Designing a minibinder against methylmalonyl-CoA epimerase

The binder covered a surface of methylmalonyl-CoA epimerase, from the Bacteroidota/Chlorobiota group, made up of strands and neighbouring helices and loops. Histidines and hydrophobic side chains shared this patch with arginines, lysines and acidic residues.

Target sequence: MIRLEHIGIAVRDARAVATLYEQLLGHGPYKAETVEREGVRTHFIQAGTAKLELLEALGPDSPVAKYLERRGEGLHHLAFEVDDIHAEMQRLRDLGFTPLSDEPRPGADGKLIFFLHPKQTHGVLVEFCQSVDAGS

Starting minibinder, 92 residues long: GSSGAISAAGVRFLLMAYPDNPEAVRRLAEILEEALKDEDLEELKRRARRRMREYAEEDPDARPLAFLVERMESREEFEDMVEYARGFLKFY

Predicted starting complex, target first:
């Protein structure tokens, strides 16, 4: 099964955008997570079974800040959760896609992840993820 | 989980911030590949960080890449970044 896990949204002012989504959805972020090493703070908003991730820069040299300067605020990436990420990666290779890594890699939130190159997906960064169960 | 690996957040922005400047990503890959030849992790880190800072002075658009390199701590992180950079470059 493949399901939308989250949508990333690049924002200049996460408080203002969180207030907007509170008005649109009836609730605001349920947590924030800061990754100093990557220069990003992520605010998580529940949207049905999926999440919205508001992505803000921690400073002017953050990659998020460069993205905002070049592309502005808006939709940044889509992430799909799959049951078997290794099988999914192979399936996509068989269809002619080129994942950006040879194997799925550890990502945030105890997940394995891989990306497809945006040039193969009409400029949309597409991520695939699988939760790694504790003790597996 | 995050030990020895780059978080998805930084990679996501690298992939989407540099379509108009793939040369910065190529220089990143070249600098890191050369630094990875050093078997000593502290020398690898020192060389990679120095070379990226020097490059960011030549091309300020590369400052976010230098920011990431300054914060990488394990050989695996440097190897992963090279893989992502080279994957990005396959289409340029």
């Amino acid at each position: 099964m493949i399901r939308l896990e989250h949508i990333g949204i690049a924002v200049r002012d996460a408080r203002a955008v969180a207030t907007l989504y509170e008005q649109l959805l009836g609730h605001g972020p349920y947590k924030a997570e800061t990754v100093e090493r990557e220069g990003v703070r992520t605010h998580f908003i529940q949207a049905g079974t999926a999440k919205l991730e508001l992505l803000e820069a921690l400073g002017p040299d953050s990659p998020v800040a460069k993205y905002l300067e070049r592309r502005g605020e808006g939709l940044h990436h889509l992430a799909f959760e799959v049951d078997d990420i290794h099988a999914e990666m192979q399936r996509l290779r068989d269809l002619g896609f080129t994942p950006l890594s040879d194997e799925p890699r550890p990502g945030a939130d105890g997940k394995l992840i891989f990306f497809l190159h945006p040039k193969q997906t009409h400029g949309v960064l597409v991520e695939f993820c699988q939760s790694v169960d504790a003790g597996s | 989980g995050s030990s020895g690996a780059i978080s998805a957040a930084g990679v996501r922005f690298l992939l989407m911030a540099y379509p108009d400047n793939p040369e910065a990503v190529r220089r990143l890959a070249e600098i890191l590949e050369e630094a990875l030849k050093d078997e000593d992790l502290e020398e690898l880190k020192r060389r990679a960080r120095r070379r990226m800072r020097e490059y960011a002075e030549e091309d300020p658009d590369a400052r976010p890449l230098a920011f990431l390199v300054e914060r990488m701590e394990s050989r695996e992180e440097f190897e992963d970044m090279v893989e992502y950079a080279r994957g990005f470059l396959k289409f340029y």

All structures and outcomes described here came from computation, and none was measured in an experiment. Each variant was made from the running best and compared with it, and every change was in the binder.

The first variant combined Pro19Leu, in a loop that grazed target Arg71, with Phe91Leu in helix 5, where the ring lay against target Thr98, His117, Lys119 and Gln120. Computed binding went up, and both changes were carried forward. Leu19 reached target Pro118, while Leu91 gave up Thr98 but added a backbone hydrogen bond to target Lys119. A closer fit around this stretch may have helped, though neither change was tested alone.

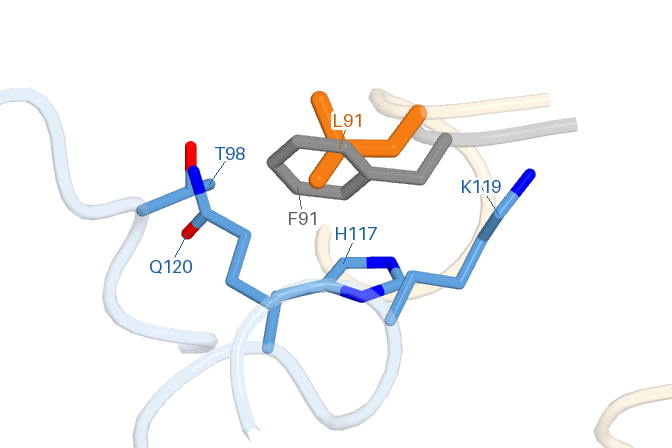
Phe91Leu is shown with the old side chain in gray, the new one in orange, and target Thr98, His117, Lys119 and Gln120 in blue. In every panel, a dashed line is a polar contact in that particular model; the description keeps to bonds found in a majority of the models.

Leu65Met altered a helix 4 residue that had no lasting contact with the target. The variant ranked better and became the running best. Methionine also stayed off the target, but binder Leu14 now met target Pro63, and binder Ala17 formed a backbone hydrogen bond to target Arg70. The benefit was probably indirect, perhaps through a shift in how helix 1 sat.

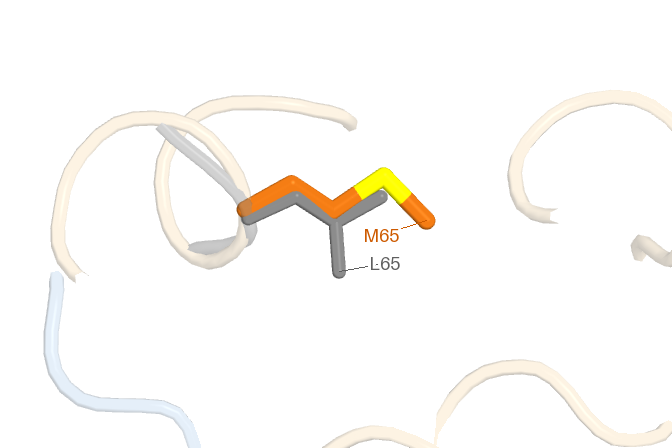
Leu65Met is shown, with no target residue near enough to draw.

Next came Leu68Trp and Glu83Ser. Leu68, in helix 4, rested on target Glu38 and Pro63, while Glu83, in helix 5, touched target Ser101, hydrogen-bonded to the Asp102 backbone and formed a salt bridge with Arg105. Predicted binding was far weaker, and the pair was dropped. Tryptophan kept the same partners as leucine, but serine lost the glutamate's polar bonds. Either that loss or the bulk of tryptophan could have been responsible.

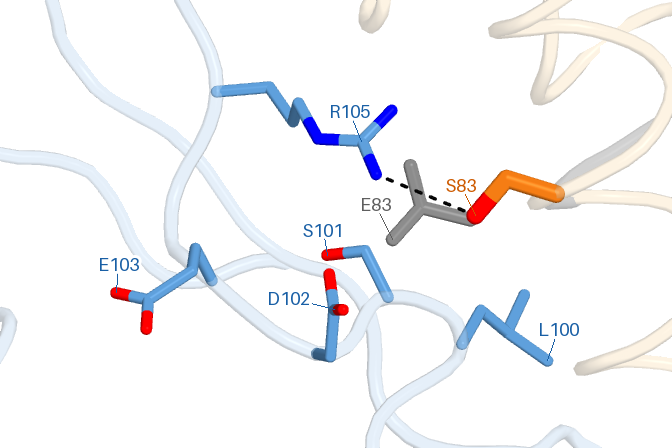
Glu83Ser is shown with target Ser101, Asp102 and Arg105.

Asp80Phe replaced a helix 5 acid that formed a salt bridge with target Arg105. The ranking hardly moved, so aspartate stayed. Phenylalanine still lay against the arginine. An aromatic ring can pair favorably with a positive group, which may have made up for the lost bridge.

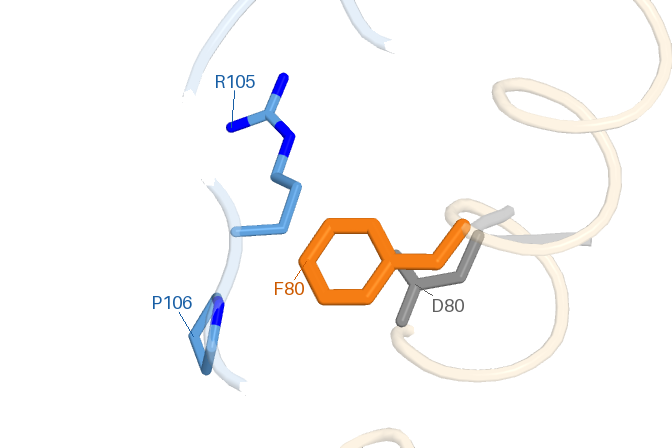
Asp80Phe is shown beside target Arg105 and Pro106.

In helix 1, Arg12Leu removed a residue that hydrogen-bonded to target His76 and His77, lay against Phe115 and Leu125, and paired with Glu127. Computed binding was about the same, and arginine was retained. Leucine kept only target Phe115, so its own contacts did not explain the tolerance. New packing of binder Ile6 on target Arg37 and binder Ala8 on target Ile113 may have compensated.

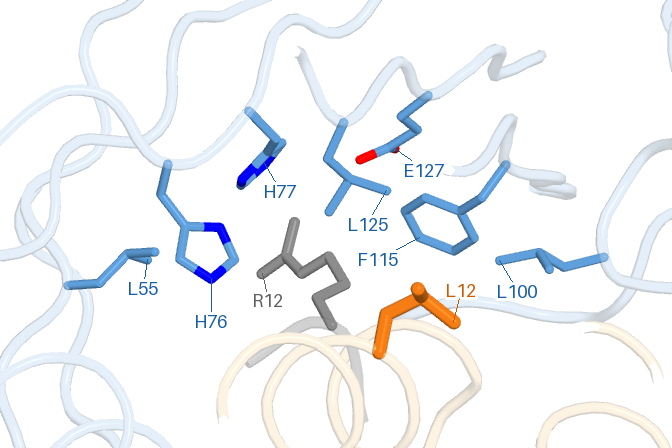
Arg12Leu is shown among target His76, His77, Phe115, Leu125 and Glu127.

Further along helix 1, Met16Leu changed a side chain nestled among target Tyr67, His76, Pro118, Val124 and Leu125. This variant was inferior by the score and was set aside. Leucine kept most of those neighbours and added a backbone hydrogen bond to target Arg71, but no longer reached Val124. The longer, more flexible methionine probably fitted this largely hydrophobic pocket better.

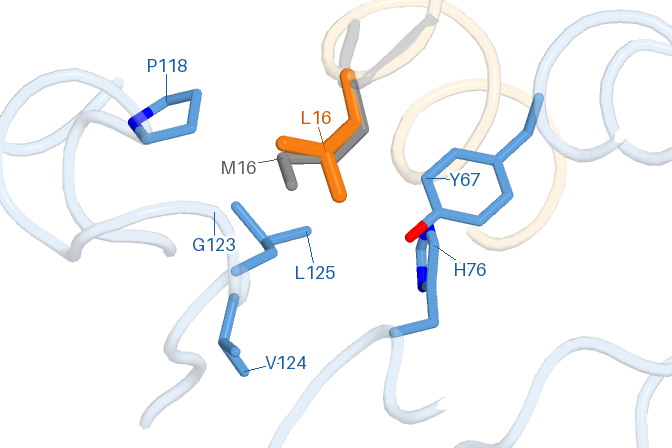
Met16Leu is shown with target Tyr67, His76, Pro118, Val124 and Leu125.

Glu73Gln neutralized a loop residue that only brushed target Arg37. Predicted binding was essentially unchanged, and the change was not kept. Glutamine made equally faint contact, suggesting that the charge contributed little here.

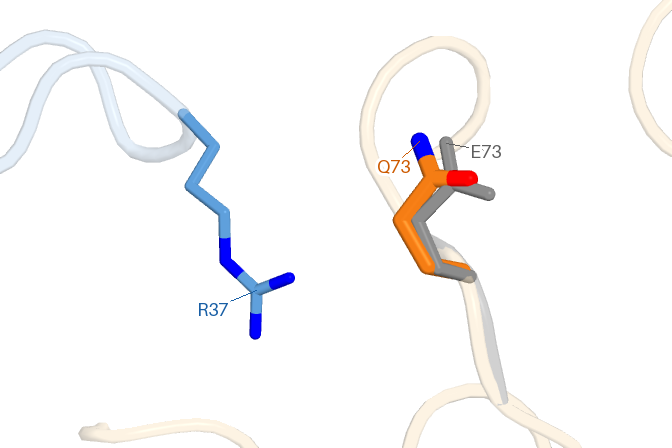
Glu73Gln is shown near target Arg37.

Gly1Thr and Tyr92Thr altered the two ends of the binder. Gly1 had no stable partner, whereas Tyr92 leaned on target Lys119. Computed binding went down, and neither change was adopted. Thr1 remained free, Thr92 scarcely reached the lysine, and binder Leu91 lost its backbone hydrogen bond to it. A looser C-terminus was a plausible cause, although the effects could not be separated.

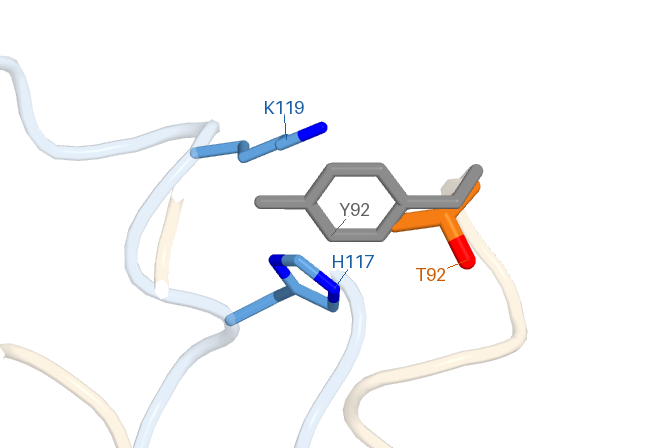
Tyr92Thr is shown with target His117 and Lys119.

Tyr92Glu put an acid in place of the same ring that rested on target Lys119. It ranked worse, and tyrosine stayed. Despite its opposite charge, glutamate made only glancing contact with the lysine. Exposed charges are well solvated by water, so a possible ion pair was probably a poor trade for established packing.

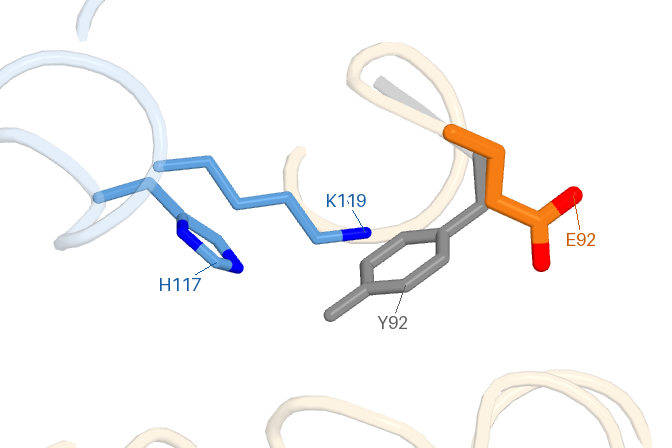
Tyr92Glu is shown beside target His117 and Lys119.

Phe13Tyr added a hydroxyl to a helix 1 ring surrounded by target Leu55, Pro63, Val64, Tyr67 and His76. The variant was about level with the running best and did not replace it. Tyrosine picked up target Val40 while leaving Pro63 and Tyr67. The site seemed able to rearrange, with gains and losses roughly cancelling.

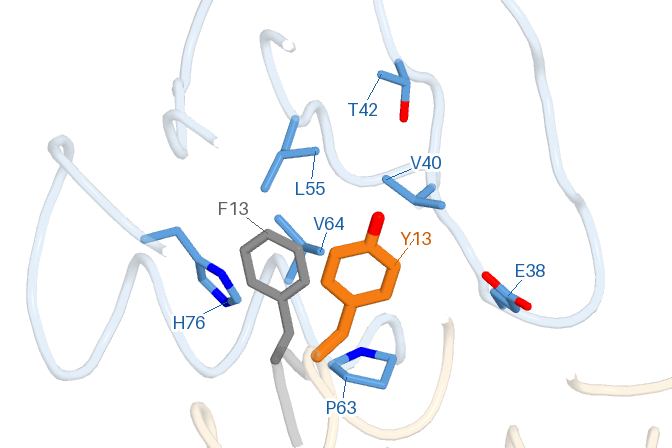
Phe13Tyr is shown among target Val40, Leu55, Pro63, Val64 and His76.

Glu76Asp and Tyr84Ile were made together in helix 5. Binder Glu76 had no persistent target contact, while Tyr84 lay across target Leu100, Arg105 and Phe115. Computed binding fell sharply, and both were discarded. Asp76 stayed off the interface, and Ile84 only skimmed target Leu100. Losing the ring's broad surface was a likely cause, but aspartate, which favors helices less than glutamate, may also have contributed.

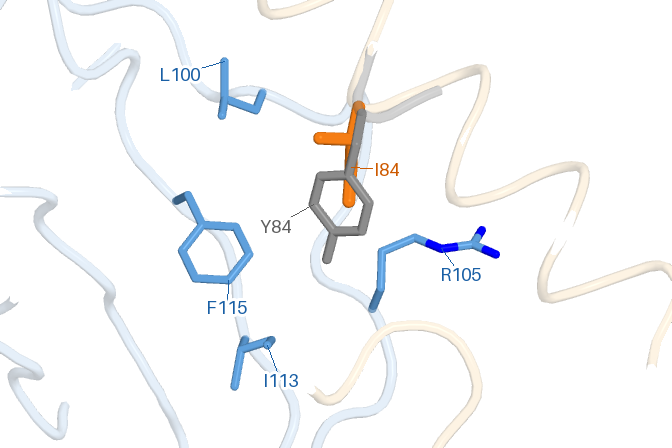
Tyr84Ile is shown with target Leu100, Arg105, Ile113 and Phe115.

Asp80Glu lengthened the acid paired with target Arg105. There was no appreciable difference in predicted binding, and the running best stood. Glutamate preserved the salt bridge. Taken with the phenylalanine result, this suggested that position 80 accepted quite different ways of meeting the arginine.

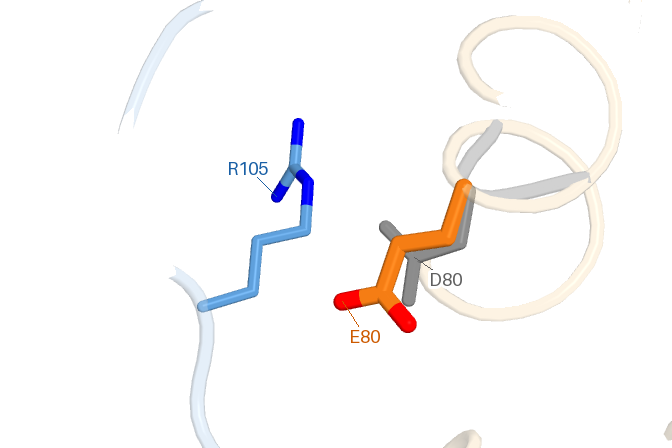
Asp80Glu is shown next to target Arg105.

Phe13Asp exchanged the ring lying among target Leu55, Pro63, Val64, Tyr67 and His76 for a small acid. Predicted binding was stronger, and this became the running best. Aspartate touched only target Val64, which by itself did not explain the gain. Elsewhere, binder Ala5 and Ile6 engaged target Arg37, and the backbone of binder Ala8 hydrogen-bonded to that of target Pro106. The change may have let the N-terminal segment settle into a more favorable position.

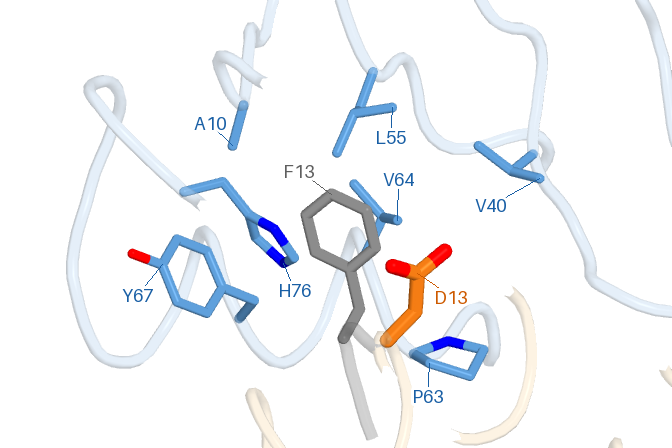
Phe13Asp is shown with target Leu55, Pro63, Val64, Tyr67 and His76.

On this new background, Arg12Ile replaced the arginine that hydrogen-bonded to target His77, lay against Phe115 and Leu125, and formed a salt bridge with Glu127. The variant ranked far worse and was dropped. Isoleucine touched target Leu100, Phe115 and Leu125 but could not supply the polar bonds. Since leucine had been tolerated earlier, lost charge was unlikely to be the whole explanation. Arginine may have mattered more once binder Phe13 was gone, or the beta-branched isoleucine may have suited the helix less well.

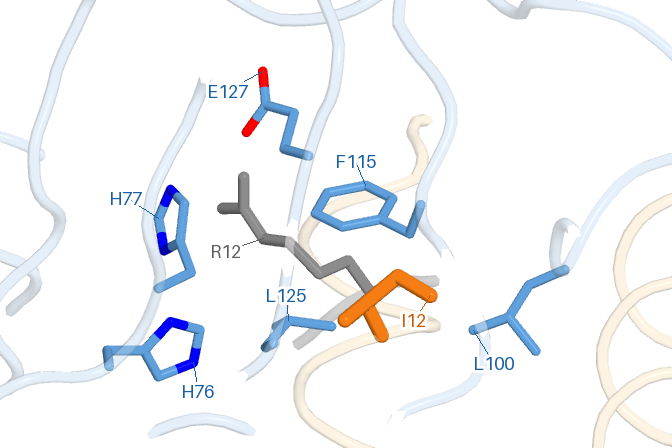
Arg12Ile is shown among target His77, Leu100, Phe115, Leu125 and Glu127.

Phe67Tyr was paired with Glu83Gln. Binder Phe67, in helix 4, covered target Glu38, Gly39 and Asp61, while Glu83 met target Ser101 and Asp102 and paired with Arg105. The result was inferior by the score, so neither was kept. The new tyrosine left target Glu38 and hydrogen-bonded to the backbone of Glu36, and glutamine hydrogen-bonded to target Asp102 and Arg105. The lost salt bridge or the shifted ring may have outweighed these bonds.

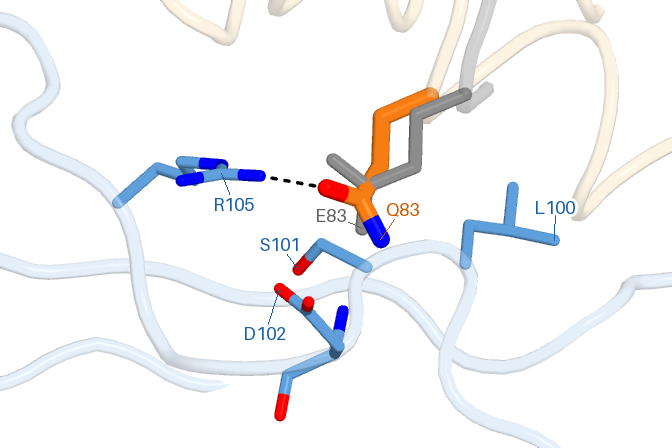
Glu83Gln is shown with target Leu100, Ser101, Asp102 and Arg105.

Gly4Ser and Pro60Glu changed a loop glycine that grazed target Arg37 and a helix 4 proline with no regular target partner. Predicted binding was much weaker, and the variant was set aside. Neither new residue held on to the target, and the contacts offered no clear explanation. Glycine and proline both have unusual backbone preferences, so an effect on the binder's own shape was possible.

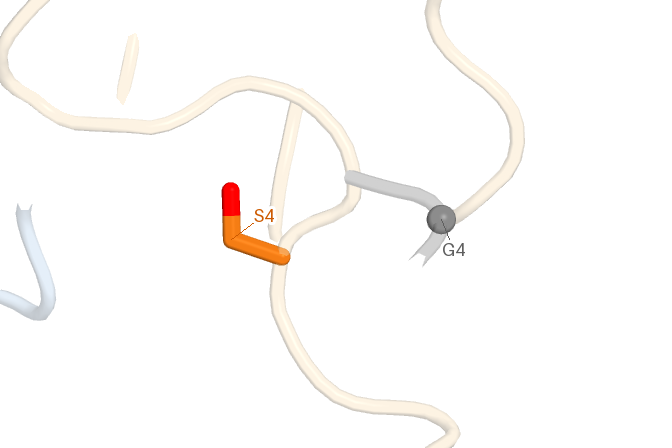
Gly4Ser is shown with the old binder laid onto the new pose and no target residue close enough to draw.

Ala9Ile in helix 1 came with Arg63Asn in helix 4. Ala9 lightly touched target Glu38, Gly107, Ala108 and Ile113, and Arg63 just reached target Asp61. Computed binding went down steeply, and both changes were left behind. Isoleucine pressed against target Ala108, while asparagine remained marginal. Binder Ala5 and Ile6 lost target Arg37, and binder Arg12 lost its bridge to target Glu127. Extra bulk at position 9 might have displaced the segment, though that change was not isolated.

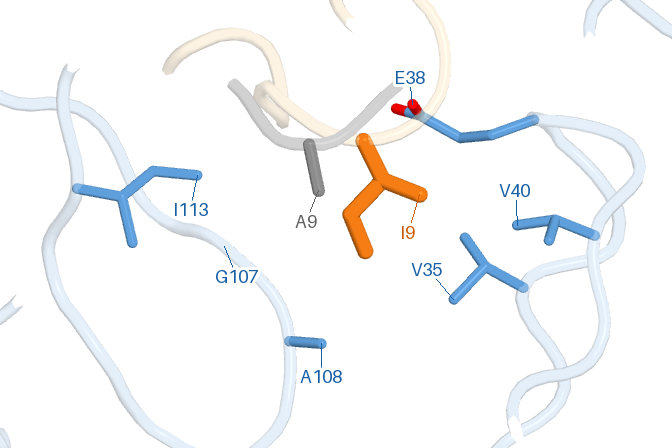
Ala9Ile is shown among target Glu38, Gly107, Ala108 and Ile113.

Tyr92Gln replaced the terminal tyrosine, which by now hydrogen-bonded to target His117 and lay against both it and Lys119. The variant ranked about the same, and tyrosine was retained. Glutamine kept the bond to target His117 and made a backbone hydrogen bond to Lys119. Staying engaged with these residues seemed more important than having a ring, although threonine and glutamate had been tried on an earlier background.

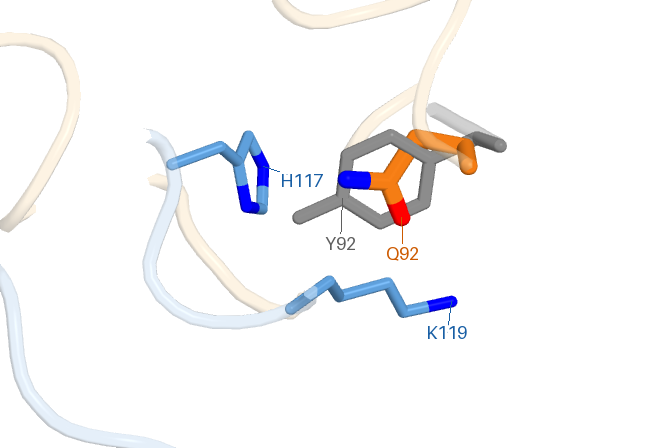
Tyr92Gln is shown with target His117 and Lys119.

Asp13Ala trimmed the helix 1 acid that touched target Val64. Predicted binding was far weaker, so aspartate stayed. Alanine met target Pro63 instead, binder Ile6 lost target Arg37, and binder Ala8 lost target Pro106 and Ile113. Simply removing the original ring therefore seemed insufficient. Aspartate's shape or polarity probably supported the arrangement of the N-terminal segment.

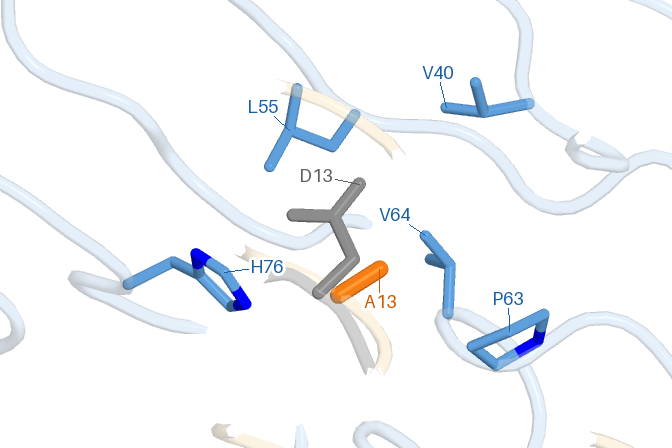
Asp13Ala is shown with target Val40, Leu55, Pro63, Val64 and His76.

The best design overall carried Phe13Asp, Pro19Leu, Leu65Met and Phe91Leu. It ranked far better than the starting design, and its interface was predicted with confidence.

Final sequence: GSSGAISAAGVRDLLMAYLDNPEAVRRLAEILEEALKDEDLEELKRRARRRMREYAEEDPDARPMAFLVERMESREEFEDMVEYARGFLKLY

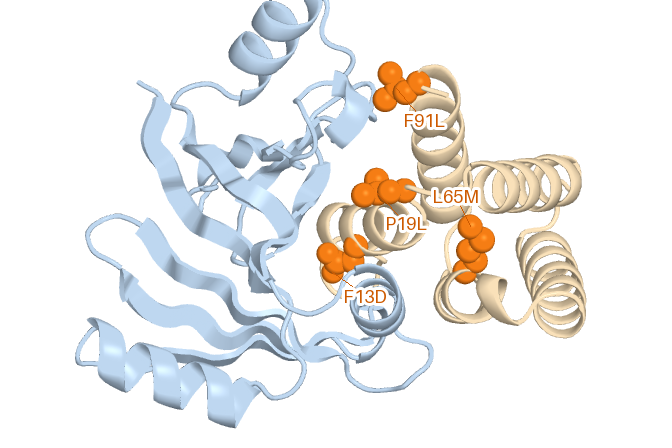
The whole final complex is shown with the target in pale blue, the binder in pale orange, and the side chains that differ from the start as orange spheres.

Against this target, the predictions favored a binder whose helix 1 combined polar bonds with hydrophobic packing. That meant arginine at position 12, facing target His77 and Glu127, aspartate at 13, and a flexible methionine at 16 among target Tyr67, Pro118 and Leu125. With Asp13 in place, isoleucine at 12 was strongly disfavored, as was trimming position 13 to alanine. The favored pose also held the binder's N-terminal segment against target Arg37, Glu38 and Pro106, making a small residue at 9 the cautious choice.

Elsewhere, the predictions favored leucines at binder positions 19 and 91, tested as a pair, around target His117 to Gln120, and methionine at 65 away from direct contact. Position 92 suited tyrosine or glutamine, both able to hydrogen-bond to target His117, while glutamate was disfavored there. Evidence from paired changes, and thus less certain, supported keeping an acid at 83 for target Arg105, an aromatic ring at 84 for target Leu100 and Phe115, and binder Phe67 and Leu68. Positions 73 and 80 tolerated the changes tried without benefiting. Replacing binder Gly4 and Pro60 together was best avoided, as it cost a great deal of predicted binding even though neither had a firm hold on the target.